# Side-chain replacements in a minibinder against a RinA family activator

The target was a RinA family phage transcriptional activator from Acetoanaerobium, possibly a single domain of it: MKADYYKGTEKILYNYNYLKANLEIKLKELHEIQLDDGVSGINYEGVSTCKTYKISQPVEDIAVLNLEMINSITQNIKKLKSKINSIEMSLSLLSDEEREIIQMKYFDSMNWPQISNKVNMSERHAQRIKNNAINKMKVGLFGIIALEEEVPIIKSM

The starting design was a two-helix minibinder of 67 residues: DDEDEDEEEEEEEEAKKGFNLVKEQMDIRKAIREARKKGDTKELRKLIKELKKVNKKAQKALEKLLQ

The predicted pose of the binder on its target:
């Protein structure tokens, strides 16, 4: 019942621009943290007393936080790139006509009257092309399991 | 279709929440840079704690987006 791969594909497509925006922002964040490394270079090389330890604790906390953030951002970049690549590979399964309609509907946020006018098709015909595209993409995104239905519902009447 | 429109609005609201969190992260990091320049250790501790909270929220929002 919960395996609605059509709806899952639509959600992924609506999120595509946000995934790309998040990737760009994560790359920028990583760059900025790496620039901060030069400021976190408070010198511990001089062996010092307890007074130096008290002063250095907040700087050490910043260094640990930066390392944790770099690791987290790097993993998030990998996940974002992998998800974006999966979407783009699934788009490659589509005809040029199908891909154009998916772009307009999900990536450009056009409504059906706008799409119909731009491609010179009825709204119903454009929606049929969209449905065919989603059914192809769900297999690319989720694999052949997306073709299977759940166990048939036993009629309880 | 009315069902499609409702789902679009819900997903846009979730994405806006994630975007706002990333903006907040960037603002806090800017404040940390300023506090480091001033040597304001008290402000640094406050900002580090705040950034950790926002990082957790931002990570949850991103994980929903990656589903």
């Amino acid at each position: 019942m919960k395996a609605d791969y059509y709806k899952g594909t639509e959600k992924i497509l609506y999120n595509y621009n946000y995934l790309k925006a998040n990737l760009e922002i994560k790359l920028k964040e990583l760059h900025e943290i790496q620039l901060d490394d030069g400021v976190s270079g408070i010198n511990y090389e001089g062996v010092s007393t307890c007074k130096t330890y008290k002063i250095s604790q907040p700087v050490e906390d910043i260094a640990v936080l930066n390392l944790e953030m770099i690791n987290s951002i790097t993993q998030n970049i990998k996940k974002l790139k992998s998800k974006i690549n999966s979407i783009e590979m699934s788009l490659s399964l589509l005809s040029d006509e199908e891909r154009e309609i998916i772009q307009m509907k999900y990536f450009d946020s056009m409504n059906w009257p706008q799409i119909s006018n731009k491609v010179n098709m009825s709204e119903r015909h454009a929606q049929r092309i969209k449905n065919n595209a989603i059914n192809k993409m769900k297999v690319g995104l989720f694999g052949i399991i997306a073709l299977e239905e759940e166990v048939p519902i036993i009629k309880s009447m | 279709d009315d069902e499609d429109e409702d789902e679009e609005e819900e997903e846009e609201e979730e994405a806006k929440k994630g975007f706002n969190l990333v903006k907040e992260q960037m603002d806090i990091r800017k404040a940390i840079r300023e506090a480091r320049k001033k040597g304001d250790t008290k402000e640094l501790r406050k900002l580090i704690k705040e950034l950790k909270k926002v990082n957790k929220k931002a990570q949850k929002a991103l994980e929903k987006l990656l589903q």

The site was largely helical. The binder's first helix ran past target Lys7, Tyr14, Tyr18 and Ile25 toward the acidic Glu32 and Asp36. Its second helix followed target Ile62, Leu65, Asn76 and Leu80, ending near Lys83. All structures and outcomes here were computed, and no affinity was measured.

## 1. E7N + I48M + L65F

This variant was predicted to impair binding and was dropped. In the starting design, binder Glu7 formed a salt bridge with target Lys7, Ile48 rested on target Ile62, and binder Leu65 sat against target Asn15, Tyr18 and Leu19. The lost charge or a crowded phenylalanine could have hurt, but the variant had no reliable placement from which to judge.

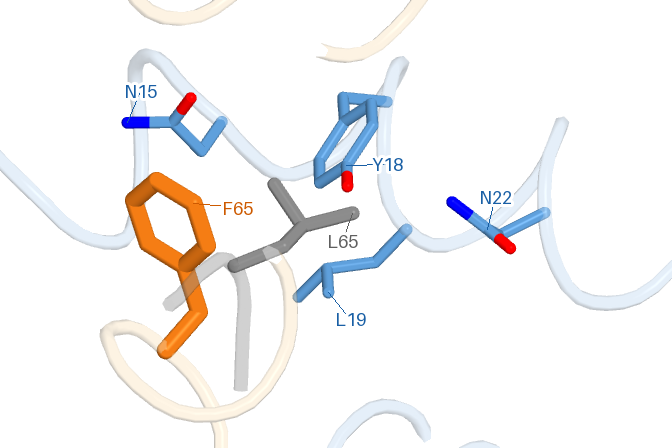
L65F beside target Asn15, Tyr18, Leu19 and Asn22, with the old side chain gray, the new one orange and target residues blue. Here and below, any dashes link polar atoms that lie close in one sampled model; the text counts only contacts that most of the models share.

## 2. R36Q + I48L + L66D

These replacements were predicted to destabilize the complex, so the starting design stayed. Binder Arg36 and Ile48 had both leaned on target Ile62, while binder Leu66 lay against target Lys79, Leu80 and Lys83. Aspartate may suit lysines, but it cannot supply leucine's nonpolar surface. With the binding mode uncertain, that remained only one possible cause.

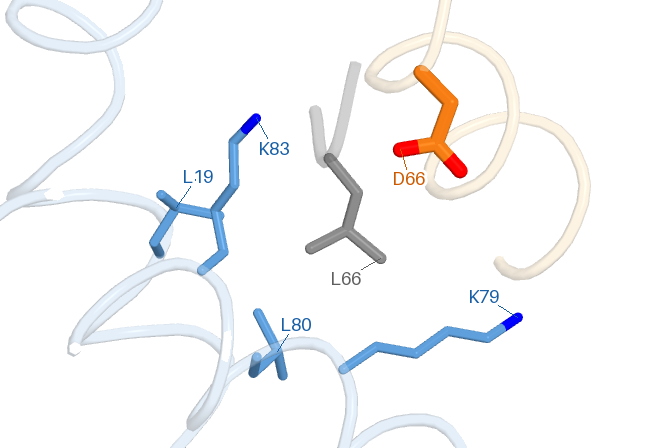
L66D near target Leu19, Lys79, Leu80 and Lys83, with the variant superimposed on the earlier design's pose.

## 3. D4T + E12K + L65A

Predicted binding was essentially unchanged, and the variant was not kept. Binder Thr4 gave up aspartate's salt bridge to target Lys7, while Lys12 gained packing against target Tyr14 and Ser109. Binder Ala65 kept target Tyr18 but no longer reached Asn15 or Leu19. Gains and losses may have cancelled.

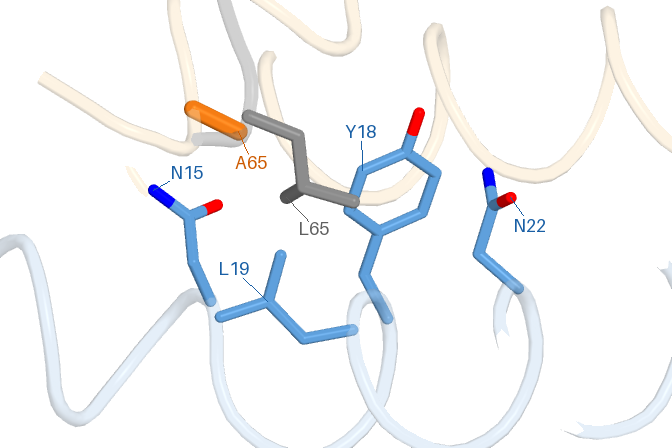
L65A with target Asn15, Tyr18, Leu19 and Asn22.

## 4. N55H

This single replacement was predicted to boost binding and became the current lead. Binder Asn55 had only grazed target Leu65 and Met69, whereas histidine settled against Met69. A flat ring probably offered the methionine more surface, enough to outweigh the salt bridge lost between binder Glu8 and target Lys105.

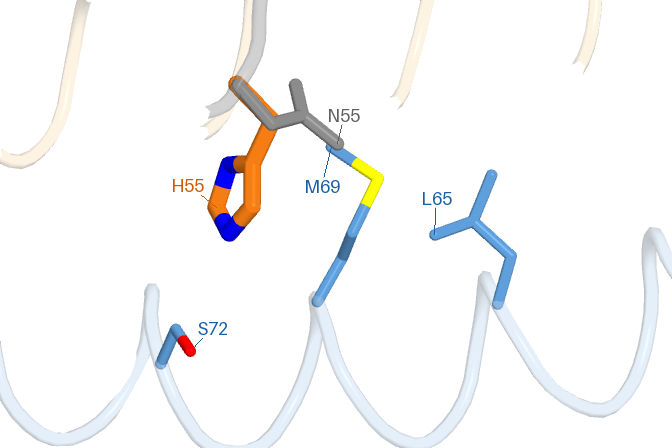
N55H with target Leu65, Met69 and Ser72.

## 5. E12D + R45N + L51M

The variant came out level in the prediction, leaving the current lead in place. Binder Asp12 still met target Tyr18, and Met51 covered target Leu65 and Met69 as leucine had. Binder Asn45 retained little of arginine's contact with target Pro58. The conservative changes apparently preserved what mattered.

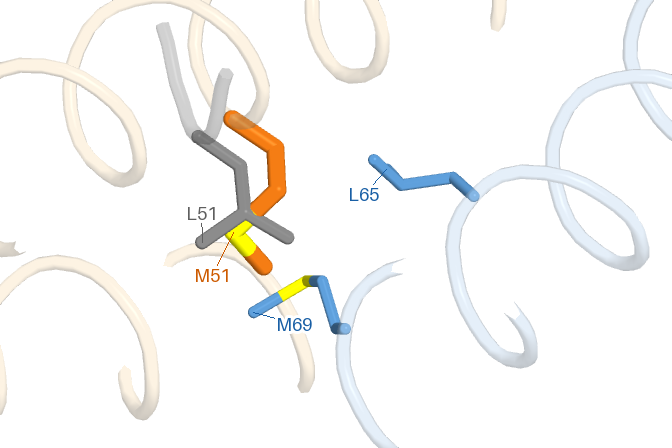
L51M with target Leu65 and Met69.

## 6. E12V + I32Y + L62K

This combination was predicted to diminish binding and was discarded. Binder Val12 lost target Tyr18, although Tyr32 gained a hydrogen bond to the backbone of target Pro58 and packed against Ile62. At binder position 62, leucine had touched target Asn22, Asn76 and Leu80. Lysine hydrogen-bonded to Asn22 but left the other two for target Lys26, plausibly a poor neighbor for another positive charge.

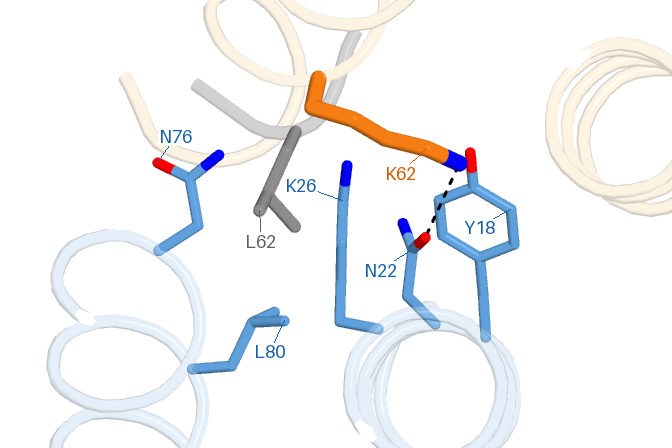
L62K with target Tyr18, Asn22, Lys26, Asn76 and Leu80.

## 7. V22K + R29E + R45E

The variant came out far behind in the prediction and was rejected. Binder Val22 had rested on target Ile25, and Arg45 on target Pro58. Binder Arg29 had packed against target Ile33, paired with Asp36 and hydrogen-bonded to Asn66. Reversing its charge beside acidic residues was a likely problem, but no dependable pose emerged and the replacements could not be separated.

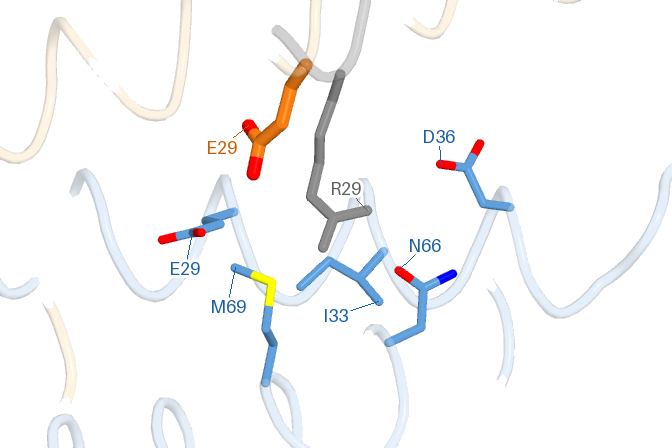
R29E near target Glu29, Ile33, Asp36, Asn66 and Met69, with the variant overlaid on the earlier design's pose.

## 8. L62R

Arginine was predicted to impair binding severely, so the current lead kept leucine. Binder Arg62 still touched target Asn76, but lost Asn22 and Leu80 and brought its charge close to Lys26. Hydrogen bonds from binder Gln59 to target Asn76 and from the Gln67 backbone to target Lys83 also disappeared. Repulsion may have unsettled this end of the helix.

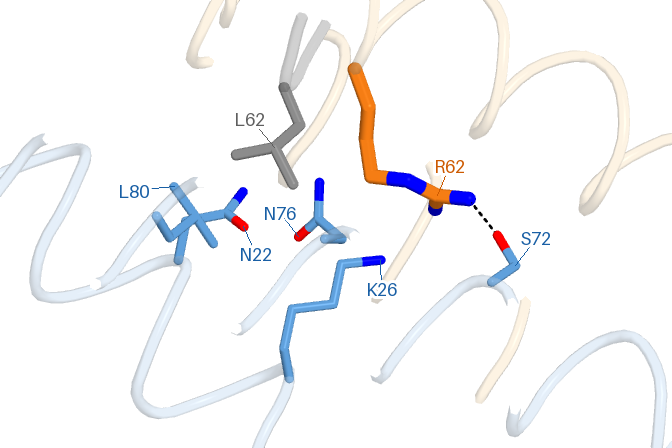
L62R with target Asn22, Lys26, Ser72, Asn76 and Leu80.

## 9. L62E

Glutamate was predicted to destabilize the complex and was not adopted. Binder Glu62 formed a salt bridge with target Lys26 and a hydrogen bond to Asn76, yet leucine's packing was gone, and binder Leu65 slipped off target Tyr18. Repulsion from Lys26 therefore could not be the whole story at this position. Perhaps a charge of either sign was costly to shield from water there.

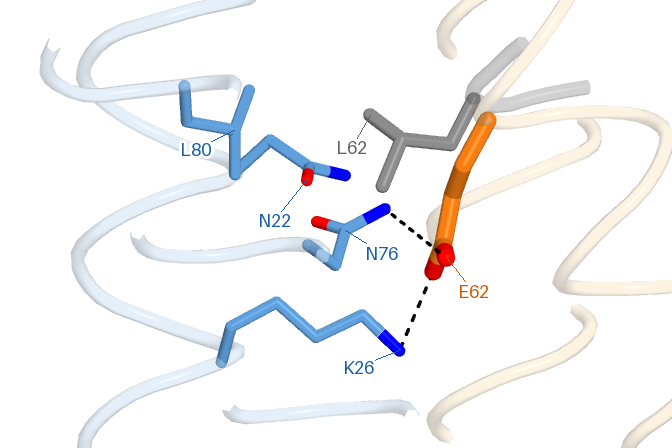
L62E with target Asn22, Lys26, Asn76 and Leu80.

## 10. K16E + L65V + Q67N

Predicted binding hardly moved, and the current lead stood. Binder Glu16 lost lysine's contact with target Tyr18, Val65 only brushed target Asn15, Leu19 and Lys83, and Asn67 lacked the earlier backbone hydrogen bond to Lys83. Together with L65A, this suggested that binder position 65 tolerated smaller side chains.

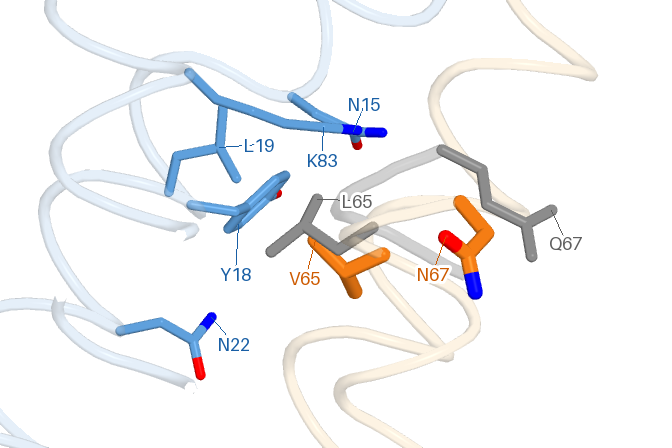
L65V + Q67N with target Asn15, Tyr18, Leu19, Asn22 and Lys83.

## 11. K52W

Tryptophan came out behind in the prediction and was set aside. Binder Lys52 had lain against target Leu65, and the indole extended that contact to Glu68 and Met69. Touching more of the target did not help, and the contacts did not explain why.

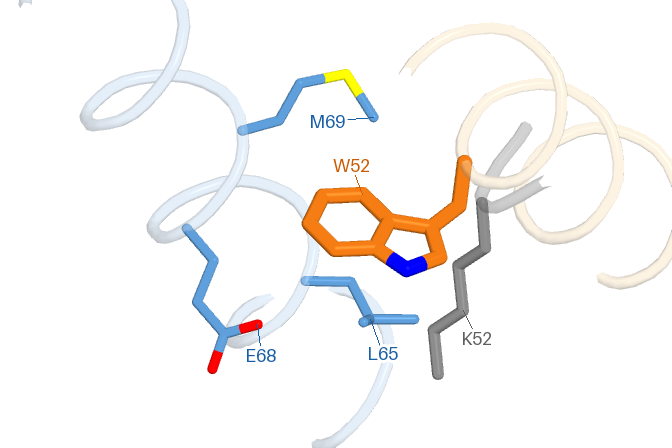
K52W with target Leu65, Glu68 and Met69.

## 12. H55V

This replacement was predicted to diminish binding sharply, so histidine stayed. Binder His55 had packed against target Met69, while the valine variant could not be placed with confidence. Lost packing seemed insufficient as a reason, since asparagine had managed with little. Valine's branched shape or inability to hydrogen-bond through its side chain may also have counted.

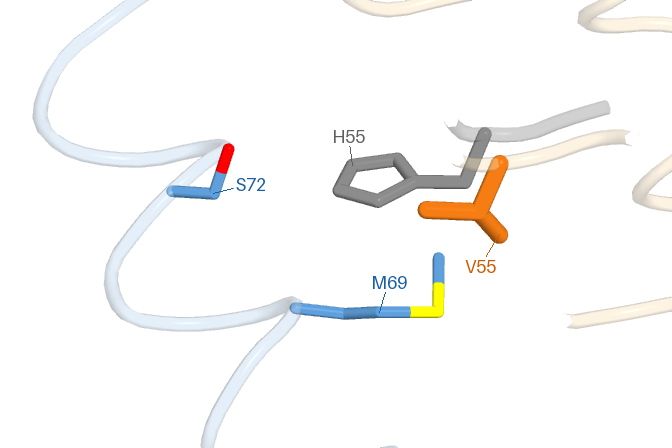
H55V with target Met69 and Ser72.

## 13. R33E

The charge reversal was predicted to impair binding and was not retained. Binder Arg33 had formed salt bridges with target Glu32 and Asp36, whereas glutamate found no lasting partner. As the only replacement, it gave good grounds to infer that this acidic patch preferred a positive side chain.

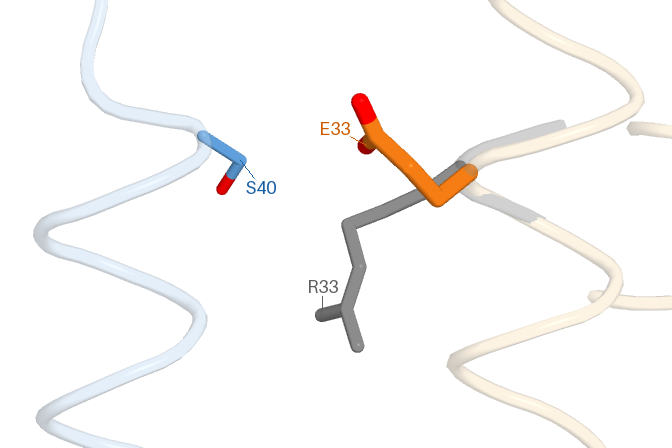
R33E near target Ser40, with the old binder superimposed on the new pose.

## 14. E7L + V22E + K52V

This variant was predicted to stabilize the complex greatly and became the current lead. Binder Leu7 traded a salt bridge with target Lys11 for packing against Glu10 and Tyr14. Binder Glu22 kept valine's contact with target Ile25 and added a salt bridge to Lys26, despite lying near the like-charged Glu29. Binder Val52 stayed on target Leu65. Covering the tyrosine and pairing with the lysine were both plausible gains, though neither was tested alone.

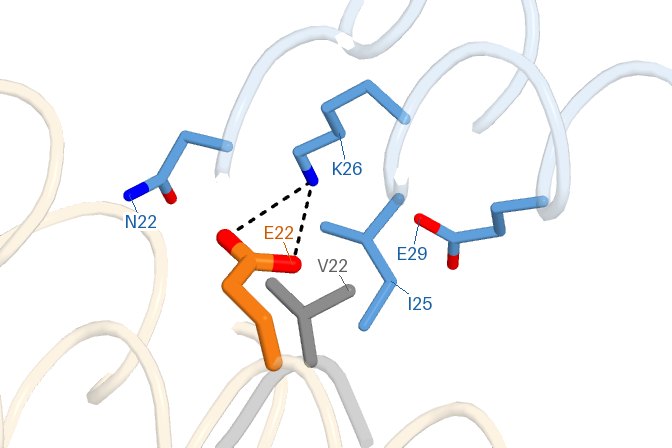
V22E with target Asn22, Ile25, Lys26 and Glu29.

## 15. E11Q + A15Q + I48M

These replacements were predicted to improve binding, and all were carried into the current lead. Binder Gln11 kept glutamate's contact with target Lys11 and hydrogen bond to Asn15, while adding packing against Tyr14 and Asn15. Binder Gln15 stayed on target Tyr18 and formed hydrogen bonds, which alanine's methyl could not, to Asn15 and the Tyr14 backbone.

Binder Met48 shifted from target Ile62 to Leu65 and Asn66, and binder His55 gained a hydrogen bond to target Ser72. I48M had also appeared in the first variant, a reminder that a combined outcome says little about any one member.

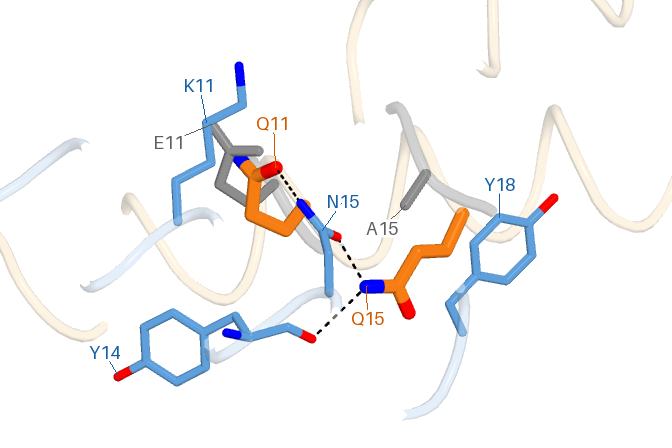
E11Q + A15Q with target Lys11, Tyr14, Asn15 and Tyr18.

## 16. T41M + K42D + E50Q

The prediction showed no real change, and the variant was not kept. None of these binder positions had held a stable contact in the current lead. Met41 merely skimmed target Pro58, Val59 and Ile62, Asp42 grazed target Pro58, and Gln50 remained out of contact. They seemed too peripheral to matter much.

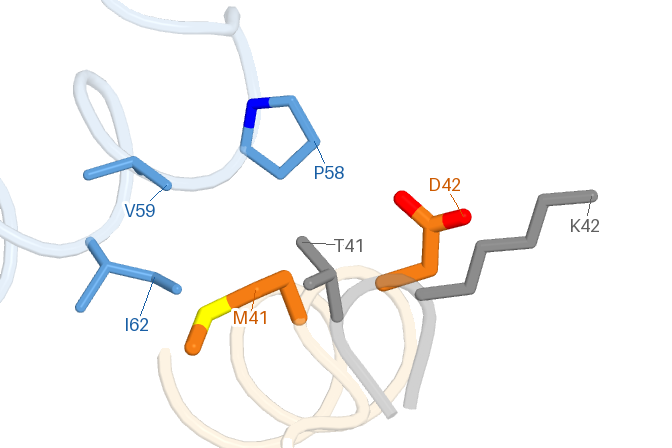
T41M + K42D with target Pro58, Val59 and Ile62.

## 17. R45E + Q59Y + L62A

This variant was predicted to bind about as well as the current lead, which stayed. Binder Glu45 lost arginine's packing on target Pro58 and Ile62 and approached the acidic Asp61. Binder Ala62 gave up most of leucine's contact with target Asn76 and Leu80. Binder Tyr59 exchanged a hydrogen bond to target Ser72 for one to Lys79 and packed against Asn76. The tyrosine may have compensated, or position 62 may accept a small side chain more readily than a charged one.

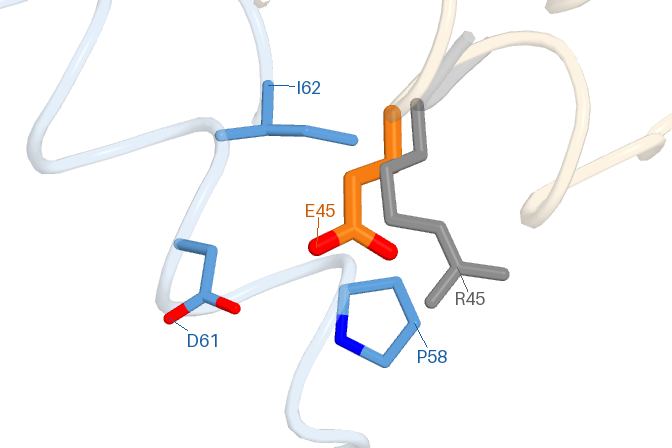
R45E with target Pro58, Asp61 and Ile62.

## 18. E3N + E8Q + L44T

The variant came out even in the prediction and was not adopted. Binder Asn3 lost the salt bridge to target Lys7, and Gln8 lost the hydrogen bond to target Ser109 while staying on Tyr14. Binder Thr44 met target Ile62 as leucine had. The lost polar contacts apparently contributed little.

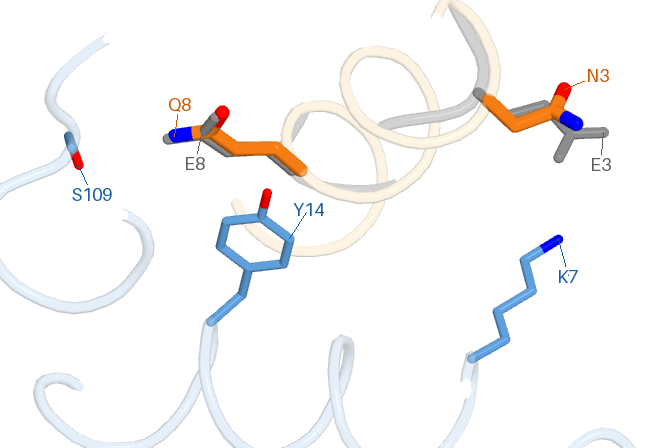
E8Q + E3N with target Lys7, Tyr14 and Ser109.

## The resulting design

Variant 15 was the best overall, combining N55H, E7L + V22E + K52V and E11Q + A15Q + I48M. It came out far ahead of the starting design in the prediction, with a confidently modelled interface.

Its sequence was: DDEDEDLEEEQEEEQKKGFNLEKEQMDIRKAIREARKKGDTKELRKLMKELVKVHKKAQKALEKLLQ

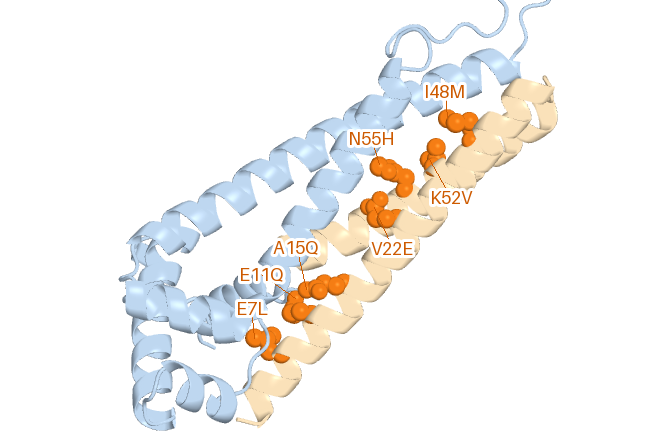
The whole final complex, with the target pale blue, the binder pale orange and side chains that differ from the start as orange spheres.

## What this target wants from a binder

On the binder's first helix, the predictions favored Leu7 against target Tyr14, and glutamines at 11 and 15 that could both pack and hydrogen-bond around target Tyr14, Asn15 and Tyr18. They also favored binder Glu22 beside target Lys26, although all these preferences came from grouped replacements. Farther along, they favored positive charge facing target Glu29, Glu32 and Asp36, clearly at binder position 33 and probably at 29.

On the second helix, the best-supported choice was His55 against target Met69 and Ser72. Binder Met48, Leu51 and Val52 supplied nonpolar cover for target Leu65 and Met69, while binder Leu62 and Leu66 covered the stretch from target Asn76 to Lys83. Smaller residues at binder positions 44 and 65 appeared tolerable.

The predictions argued against charge of either sign at binder position 62, valine at 55, tryptophan at 52 and glutamate at 33. Less certainly, they also disfavored acidic residues at 29 and 66.